Mutating a minibinder against a head-tail connector protein

Our target is a head-tail connector protein from Nitrobacteraceae, possibly a single domain of it.

Target sequence: MDLITIEEANDQLRLDLESDEGSPPDYSVDIRFAEVERMIAAATSTVEDYIASYVVREAPTWDEDTAPAQVKAATLMILAWLWEHRGDEDALAEGYLSVAVKALLHRYHDPVCA

Starting binder, a 78-residue minibinder: SEKEEKRARLEAEIADLEDLVEYLENELEKGERDAAQAKDDGDEKKYRRILEEMAFIKLVIEIWKAEIEELKAELAAL

Co-folded model of the target and the binder:
């Protein structure tokens, strides 16, 4: 389940994605939509894998409406990193779990909270 | 008692987050040195990446400082 919405991603990246005039807007009309969606999924997986590597069996069942604010912020930071570094696979392999991201996920990975 | 248990939990959580903020502040100082070195080396990619990470660290520090203040207010209200 994605941890952030396309609207949140659009705002974070300041892309001004094209949409129809619907309510809610349909961003799939923008040619960049598929790439943004792939990066939302990648950022979500990164957060979930990091949390799962520490919190063993109560895997969170969060979605874009239930994820804690810090988890959404971490996902958005990773998304911004992926977008900025798209096409630089060496940078992504080395450091996509930055100090800032880990600090935001502190409550879900640090043993003091357990 | 319930109040003593809640007080202990709040105090432990505050101390933990204060340690995290101190760690992040030390990371910012390290980032400043590393950014200066990258600039002296002419490594513009590395310089930009360090500045990006520092900006994110600063944001996270402000998030946790605000939470620490809320926890301190809750503790004082016991």

The site is largely helical. The target's M77, V99, A100, A103 and L104 offer nonpolar surface, while Q70, H85 and the loop residues D88, S98, H106 and R107 offer polar and charged partners. The binder meets them with two helices.

Every structure here is computed, and every outcome reflects a prediction about the interface, not a measured affinity. All mutations are in the binder, and each mutant is built on and compared with the parent, the best design up to that point.

Mutant 1. E53→N + W64→D is predicted to destabilize the complex greatly. In the parent's second helix, E53 hydrogen-bonds to the target's S98 and the backbone of V99 and A100. W64 lies against the target's Q70, L104 and R107 and hydrogen-bonds to the backbone of A103. The mutant has no reliable placement, but asparagine has less reach than glutamate, and aspartate puts a charge where a broad ring sat.

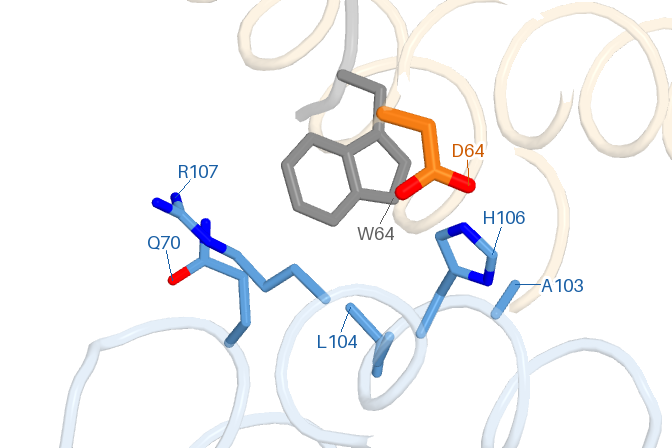
W64→D beside target Q70, A103, L104 and R107, with the old side chain gray, the new one orange and the target's residues blue. Throughout, dashed lines are the polar contacts of just the one model drawn; the description keeps to bonds found in a majority of the models.

Mutant 2. With L20→M + R49→S, predicted affinity is far lower. L20, in the first helix, rests on the target's H106, and R49, in the second, rests on the target's H85. Methionine is more flexible than leucine and serine is much shorter than arginine, so either contact could suffer. The binder's position is too uncertain to tell.

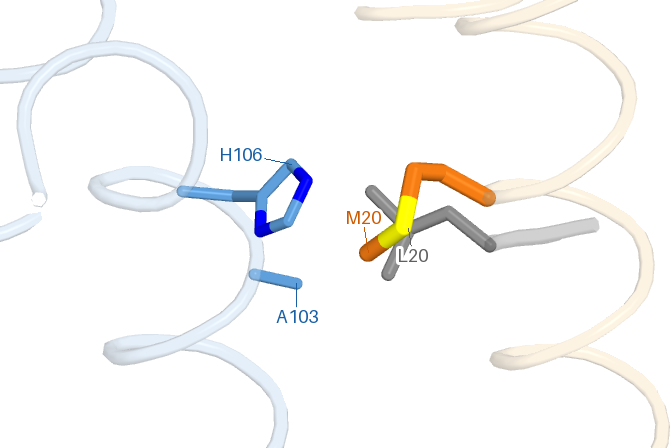
L20→M with target A103 and H106.

Mutant 3. D16→E + Y23→L ranks far lower. Both sit in the first helix, where D16 hydrogen-bonds to the target's H106, close to the like charge of its D110, and Y23 just brushes the target's V99. A longer acid might misplace that hydrogen bond, but no dependable complex emerges, and the old contacts do little to explain so large a drop.

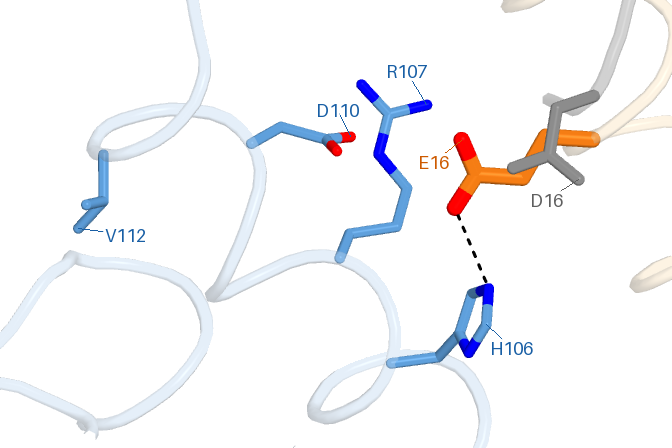
D16→E near target H106, R107 and D110.

Mutant 4. F56→L + W64→F is predicted to destabilize the complex. F56 packs against the target's M77, which leucine only grazes. Phenylalanine at 64 covers the target's A103 and L104, but loses Q70 and R107 and has no ring NH to donate to the backbone. The binder's E27 and E67 gain contacts while D16, E53 and V60 give some up. Simply staying hydrophobic seems insufficient for this pair.

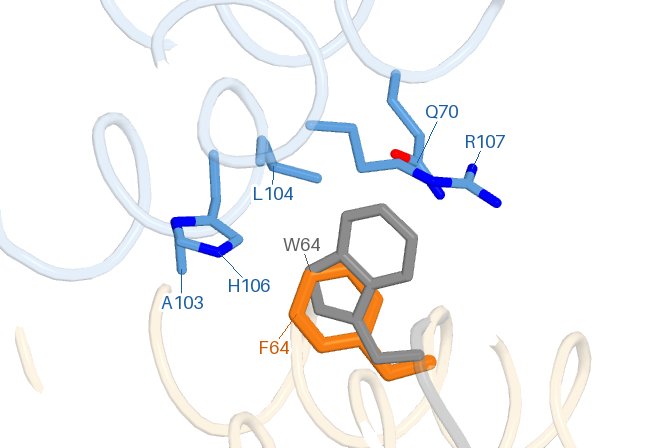
W64→F among target Q70, A103, L104 and R107.

Mutant 5. For Y23→W + E52→V, predicted affinity is much lower. Y23 is at the margin, near the target's V99, while E52 hydrogen-bonds to the target's H85. Valine cannot make that bond and is less comfortable in a helix, and tryptophan may crowd the edge. These are guesses, since the model finds no convincing fit.

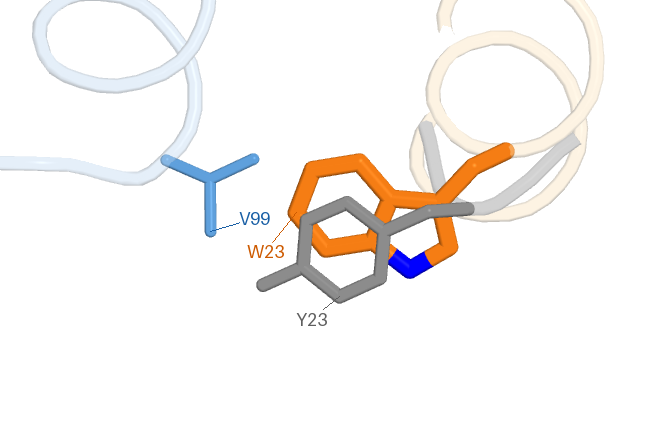
Y23→W next to target V99.

Mutant 6. K45→L + R48→A ranks about level with the parent, which we keep. In the second helix, K45 forms a salt bridge with the target's D88, and R48 hardly reaches the target's E84. Neither replacement holds a lasting contact, and the binder's E53 loses its bond to the target's A100 backbone. The salt bridge looks dispensable, as solvent-exposed ion pairs often are.

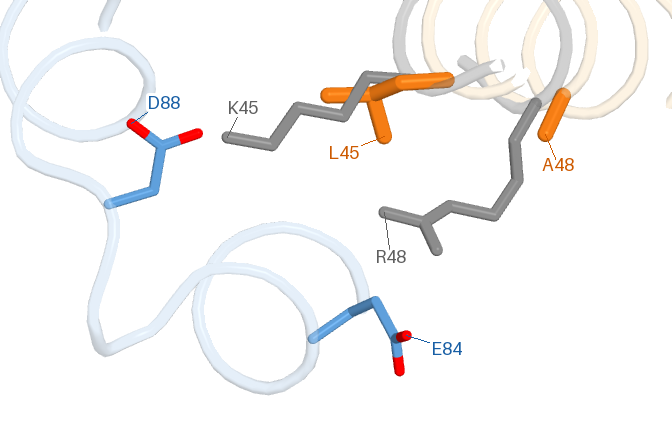
K45→L + R48→A with target E84 and D88.

Mutant 7. L24→F + V60→Q is predicted to destabilize the complex severely. L24 leans on the target's A103, and V60 nestles among the target's M77, A100, A103 and L104. We get no trustworthy structure of the mutant complex. Plausibly, glutamine brings a long polar side chain into a tight, greasy spot, while phenylalanine adds bulk alongside.

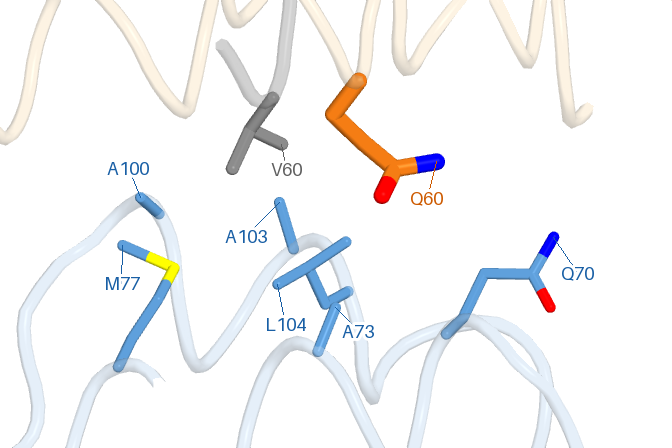
V60→Q amid target M77, A100, A103 and L104.

Mutant 8. F56→K + W64→D ranks far below the parent. The aromatic rings that cover the target's M77 and L104 both give way to charges, and the binder has no well-defined position. Charged groups are costly to strip of water against nonpolar surface, which may account for it.

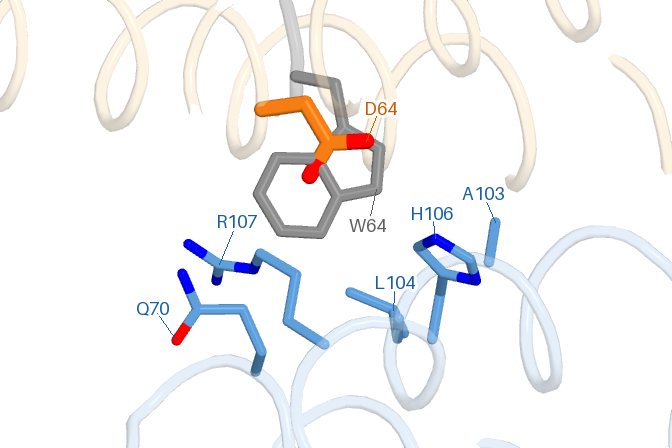
W64→D facing target Q70, A103, L104 and R107.

Mutant 9. I50→T + F56→N is predicted to stabilize the complex, and it becomes the parent. Position 50 makes no persistent contact with the target before or after. Asparagine at 56 keeps the packing on the target's M77 and adds a hydrogen bond to its Y96. A compact, neutral amide may suit this border between nonpolar and polar surface, though we cannot exclude an indirect contribution from T50.

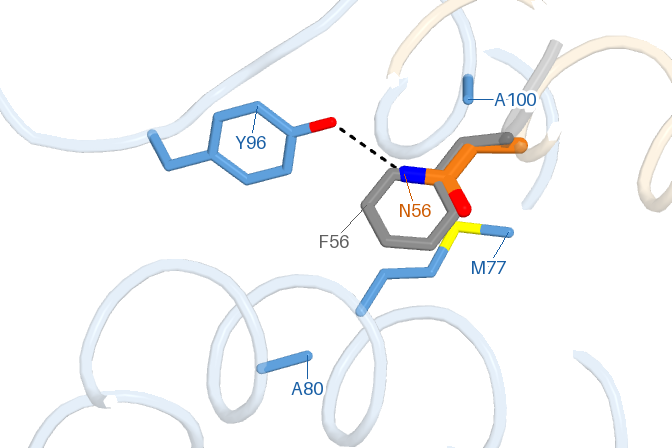
F56→N with target M77, Y96 and A100.

Mutant 10. With D16→H + L71→R, predicted affinity is far lower. Histidine at 16 preserves both the hydrogen bond and the packing with the target's H106. L71, late in the second helix, only skims the target's R107, and arginine there sets one positive charge near another. The binder's E13 loses its salt bridge to that same arginine, and its V60 and I63 lose packing. Repulsion is a reasonable suspect, although it is not tested alone.

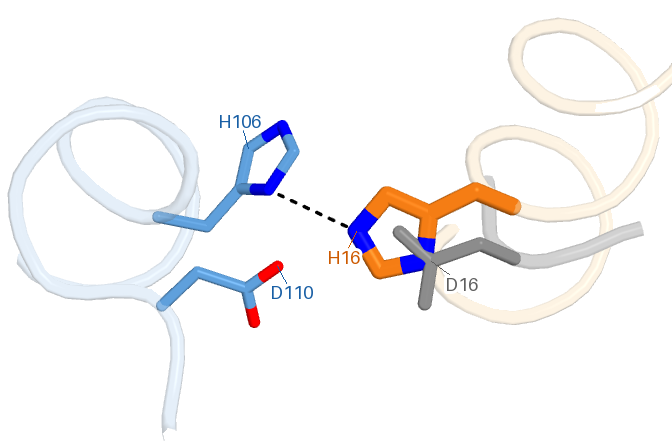
D16→H beside target H106 and D110.

Mutant 11. E27→M + E53→S ranks lower. Methionine at 27, in the first helix, turns a glancing touch on the target's V99 into real packing. In this parent, E53 hydrogen-bonds to the target's Y96 and A100 backbone, whereas serine keeps no regular contact. It is probably too short to reach, and the added packing apparently does not compensate.

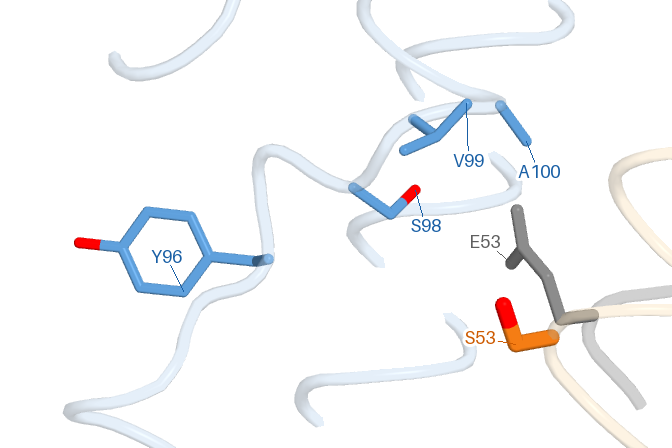
E53→S near target Y96, S98, V99 and A100.

Mutant 12. N56→F + W64→K is predicted to destabilize the complex markedly. The restored phenylalanine packs on the target's M77 but cannot bond to its Y96. Lysine hydrogen-bonds to the target's Q70 and A103 backbone, and the binder's I63 and E67 also pick up Q70. What disappears is the tryptophan's packing on the target's Q70, L104 and R107, suggesting that polar contacts are a poor substitute for that ring.

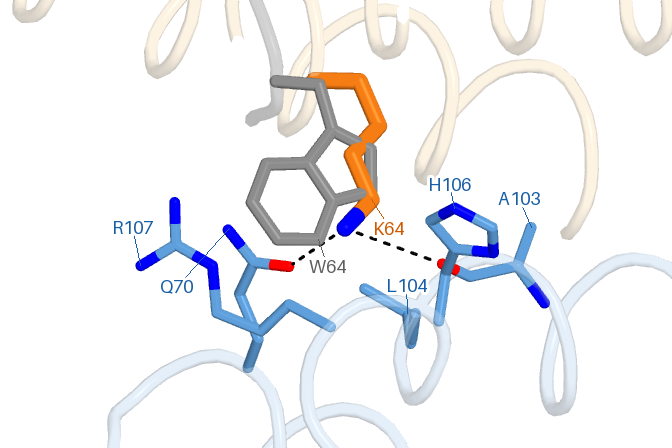
W64→K among target Q70, A103, L104 and R107.

Mutant 13. E13→H + V60→I ranks much lower. E13, in the first helix, pairs with the target's R107, and histidine lacks the negative charge to do so. V60 fits against the target's A100, A103 and L104, where even one more carbon might be too much. Without a credible model of the complex, we cannot separate the two effects.

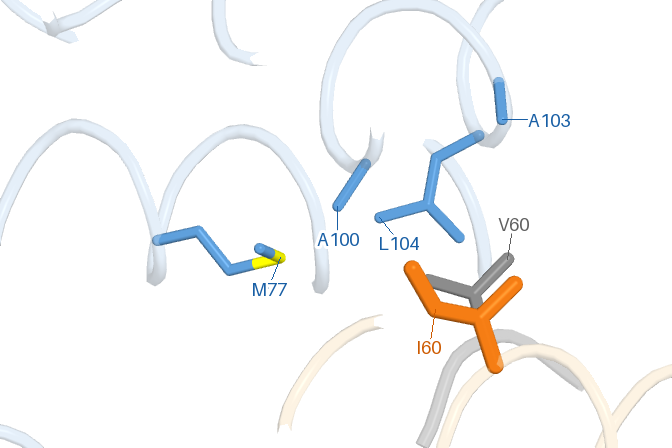
V60→I with target M77, A100, A103 and L104.

Mutant 14. Predicted affinity is lower for L17→H + N56→R. L17, in the first helix, lightly touches the target's H106 and R107, and histidine makes no sustained contact. Arginine at 56 still lies on the target's M77 but drops the bond to Y96. That loss may contribute, despite a new bond from the binder's E53 to the target's V99 backbone.

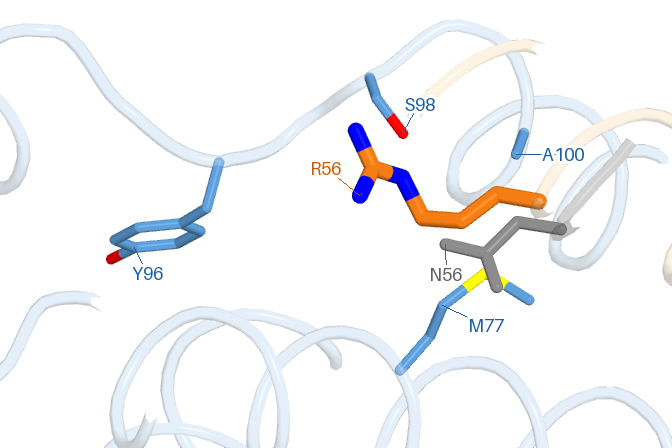
N56→R beside target M77, Y96 and A100.

Mutant 15. V60→A + W64→T is predicted to destabilize the complex. Alanine keeps the target's A100 and L104 but lets go of A103, while threonine retains none of the tryptophan's contacts. The binder's L17 and L20 now pack on the target's R107 and A103, respectively. Most of the lost contact is at 64, making it the likelier cause.

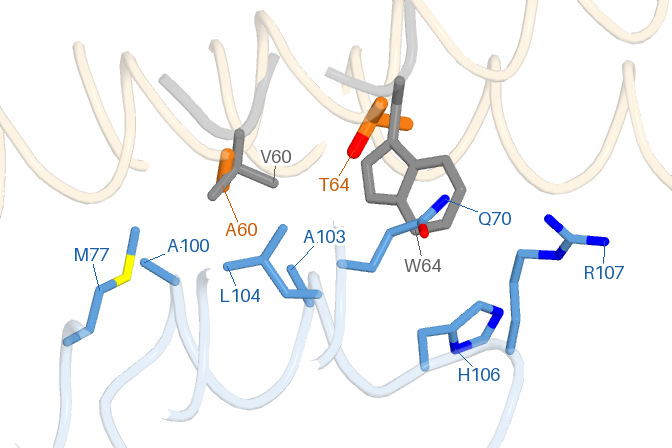
V60→A + W64→T with target Q70, A100, A103, L104 and R107.

Mutant 16. N56→Y + L71→W ranks far lower. Tyrosine maintains the packing on the target's M77, without the hydrogen bond to its Y96. Tryptophan at 71 packs on the target's R107, and the binder's E13 loses its salt bridge to that residue. As in mutant 10, a larger side chain at 71 coincides with this loss, so crowding may matter as well as charge.

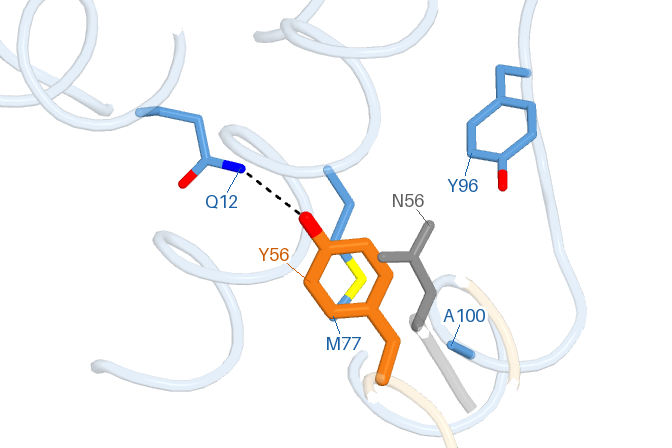
N56→Y near target M77, Y96 and A100.

Mutant 17. With E53→L + V60→A, predicted affinity is higher, and we carry both mutations forward. Leucine trades the hydrogen bonds to the target's Y96 and A100 for packing on its W81, a ring that the binder's R49 and E52 now also contact. Alanine again holds the target's A100 and L104, while the binder's L20 takes up A103. Leucine may supply nonpolar surface that serine could not, and alanine may let the helices settle closer, but neither mutation is isolated.

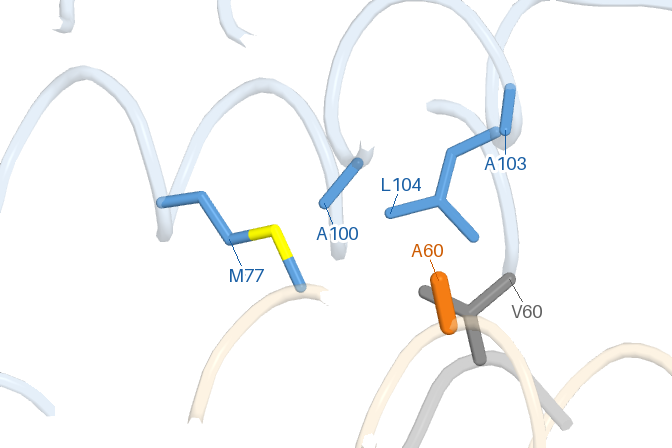
V60→A among target M77, A100, A103 and L104.

The best design overall is mutant 17, which differs from the start by I50→T + E53→L + F56→N + V60→A. It ranks far higher than the starting binder, and its interface is predicted with confidence.

Final binder sequence: SEKEEKRARLEAEIADLEDLVEYLENELEKGERDAAQAKDDGDEKKYRRTLELMANIKLAIEIWKAEIEELKAELAAL

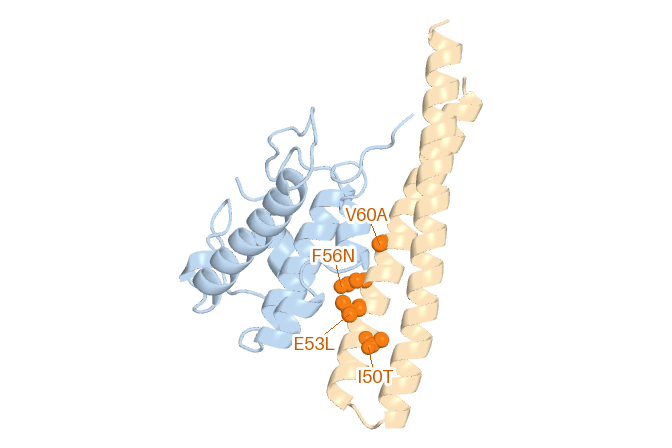
The whole final complex, with the target pale blue, the binder pale orange and side chains that differ from the start as orange spheres.

So what does this target want? Our mutations come in pairs, so the lessons for single positions are inferences. The predictions favor tryptophan at binder position 64, spanning the target's Q70, L104 and R107 and bonding to its A103 backbone; every mutant that replaces it ranks lower. At 60 they favor a small nonpolar side chain against the target's A100 and L104. At 53 they favor leucine on the target's W81, together with A60. At 56 they favor asparagine on the target's M77, although its bond to Y96 is not evident in the final model and may not be the whole explanation.

Around this core, the favored design keeps the binder's L20, L24, L59 and I63 for nonpolar packing, with Y23 and E27 on the target's V99. Its acidic E13 and E67 pair with the target's R107, while its D16 and E52 hydrogen-bond to the target's H106 and H85, respectively. The binder's R49 lies along the target's W81, H85 and A91 and pairs with E94. Binder positions 45 and 48 appear tolerant.

The predictions argue against smaller or charged side chains at 64, anything larger than valine at 60, short polar residues at 53, a charge or a ring at 56, and bulk or positive charge at 71, beside the target's R107.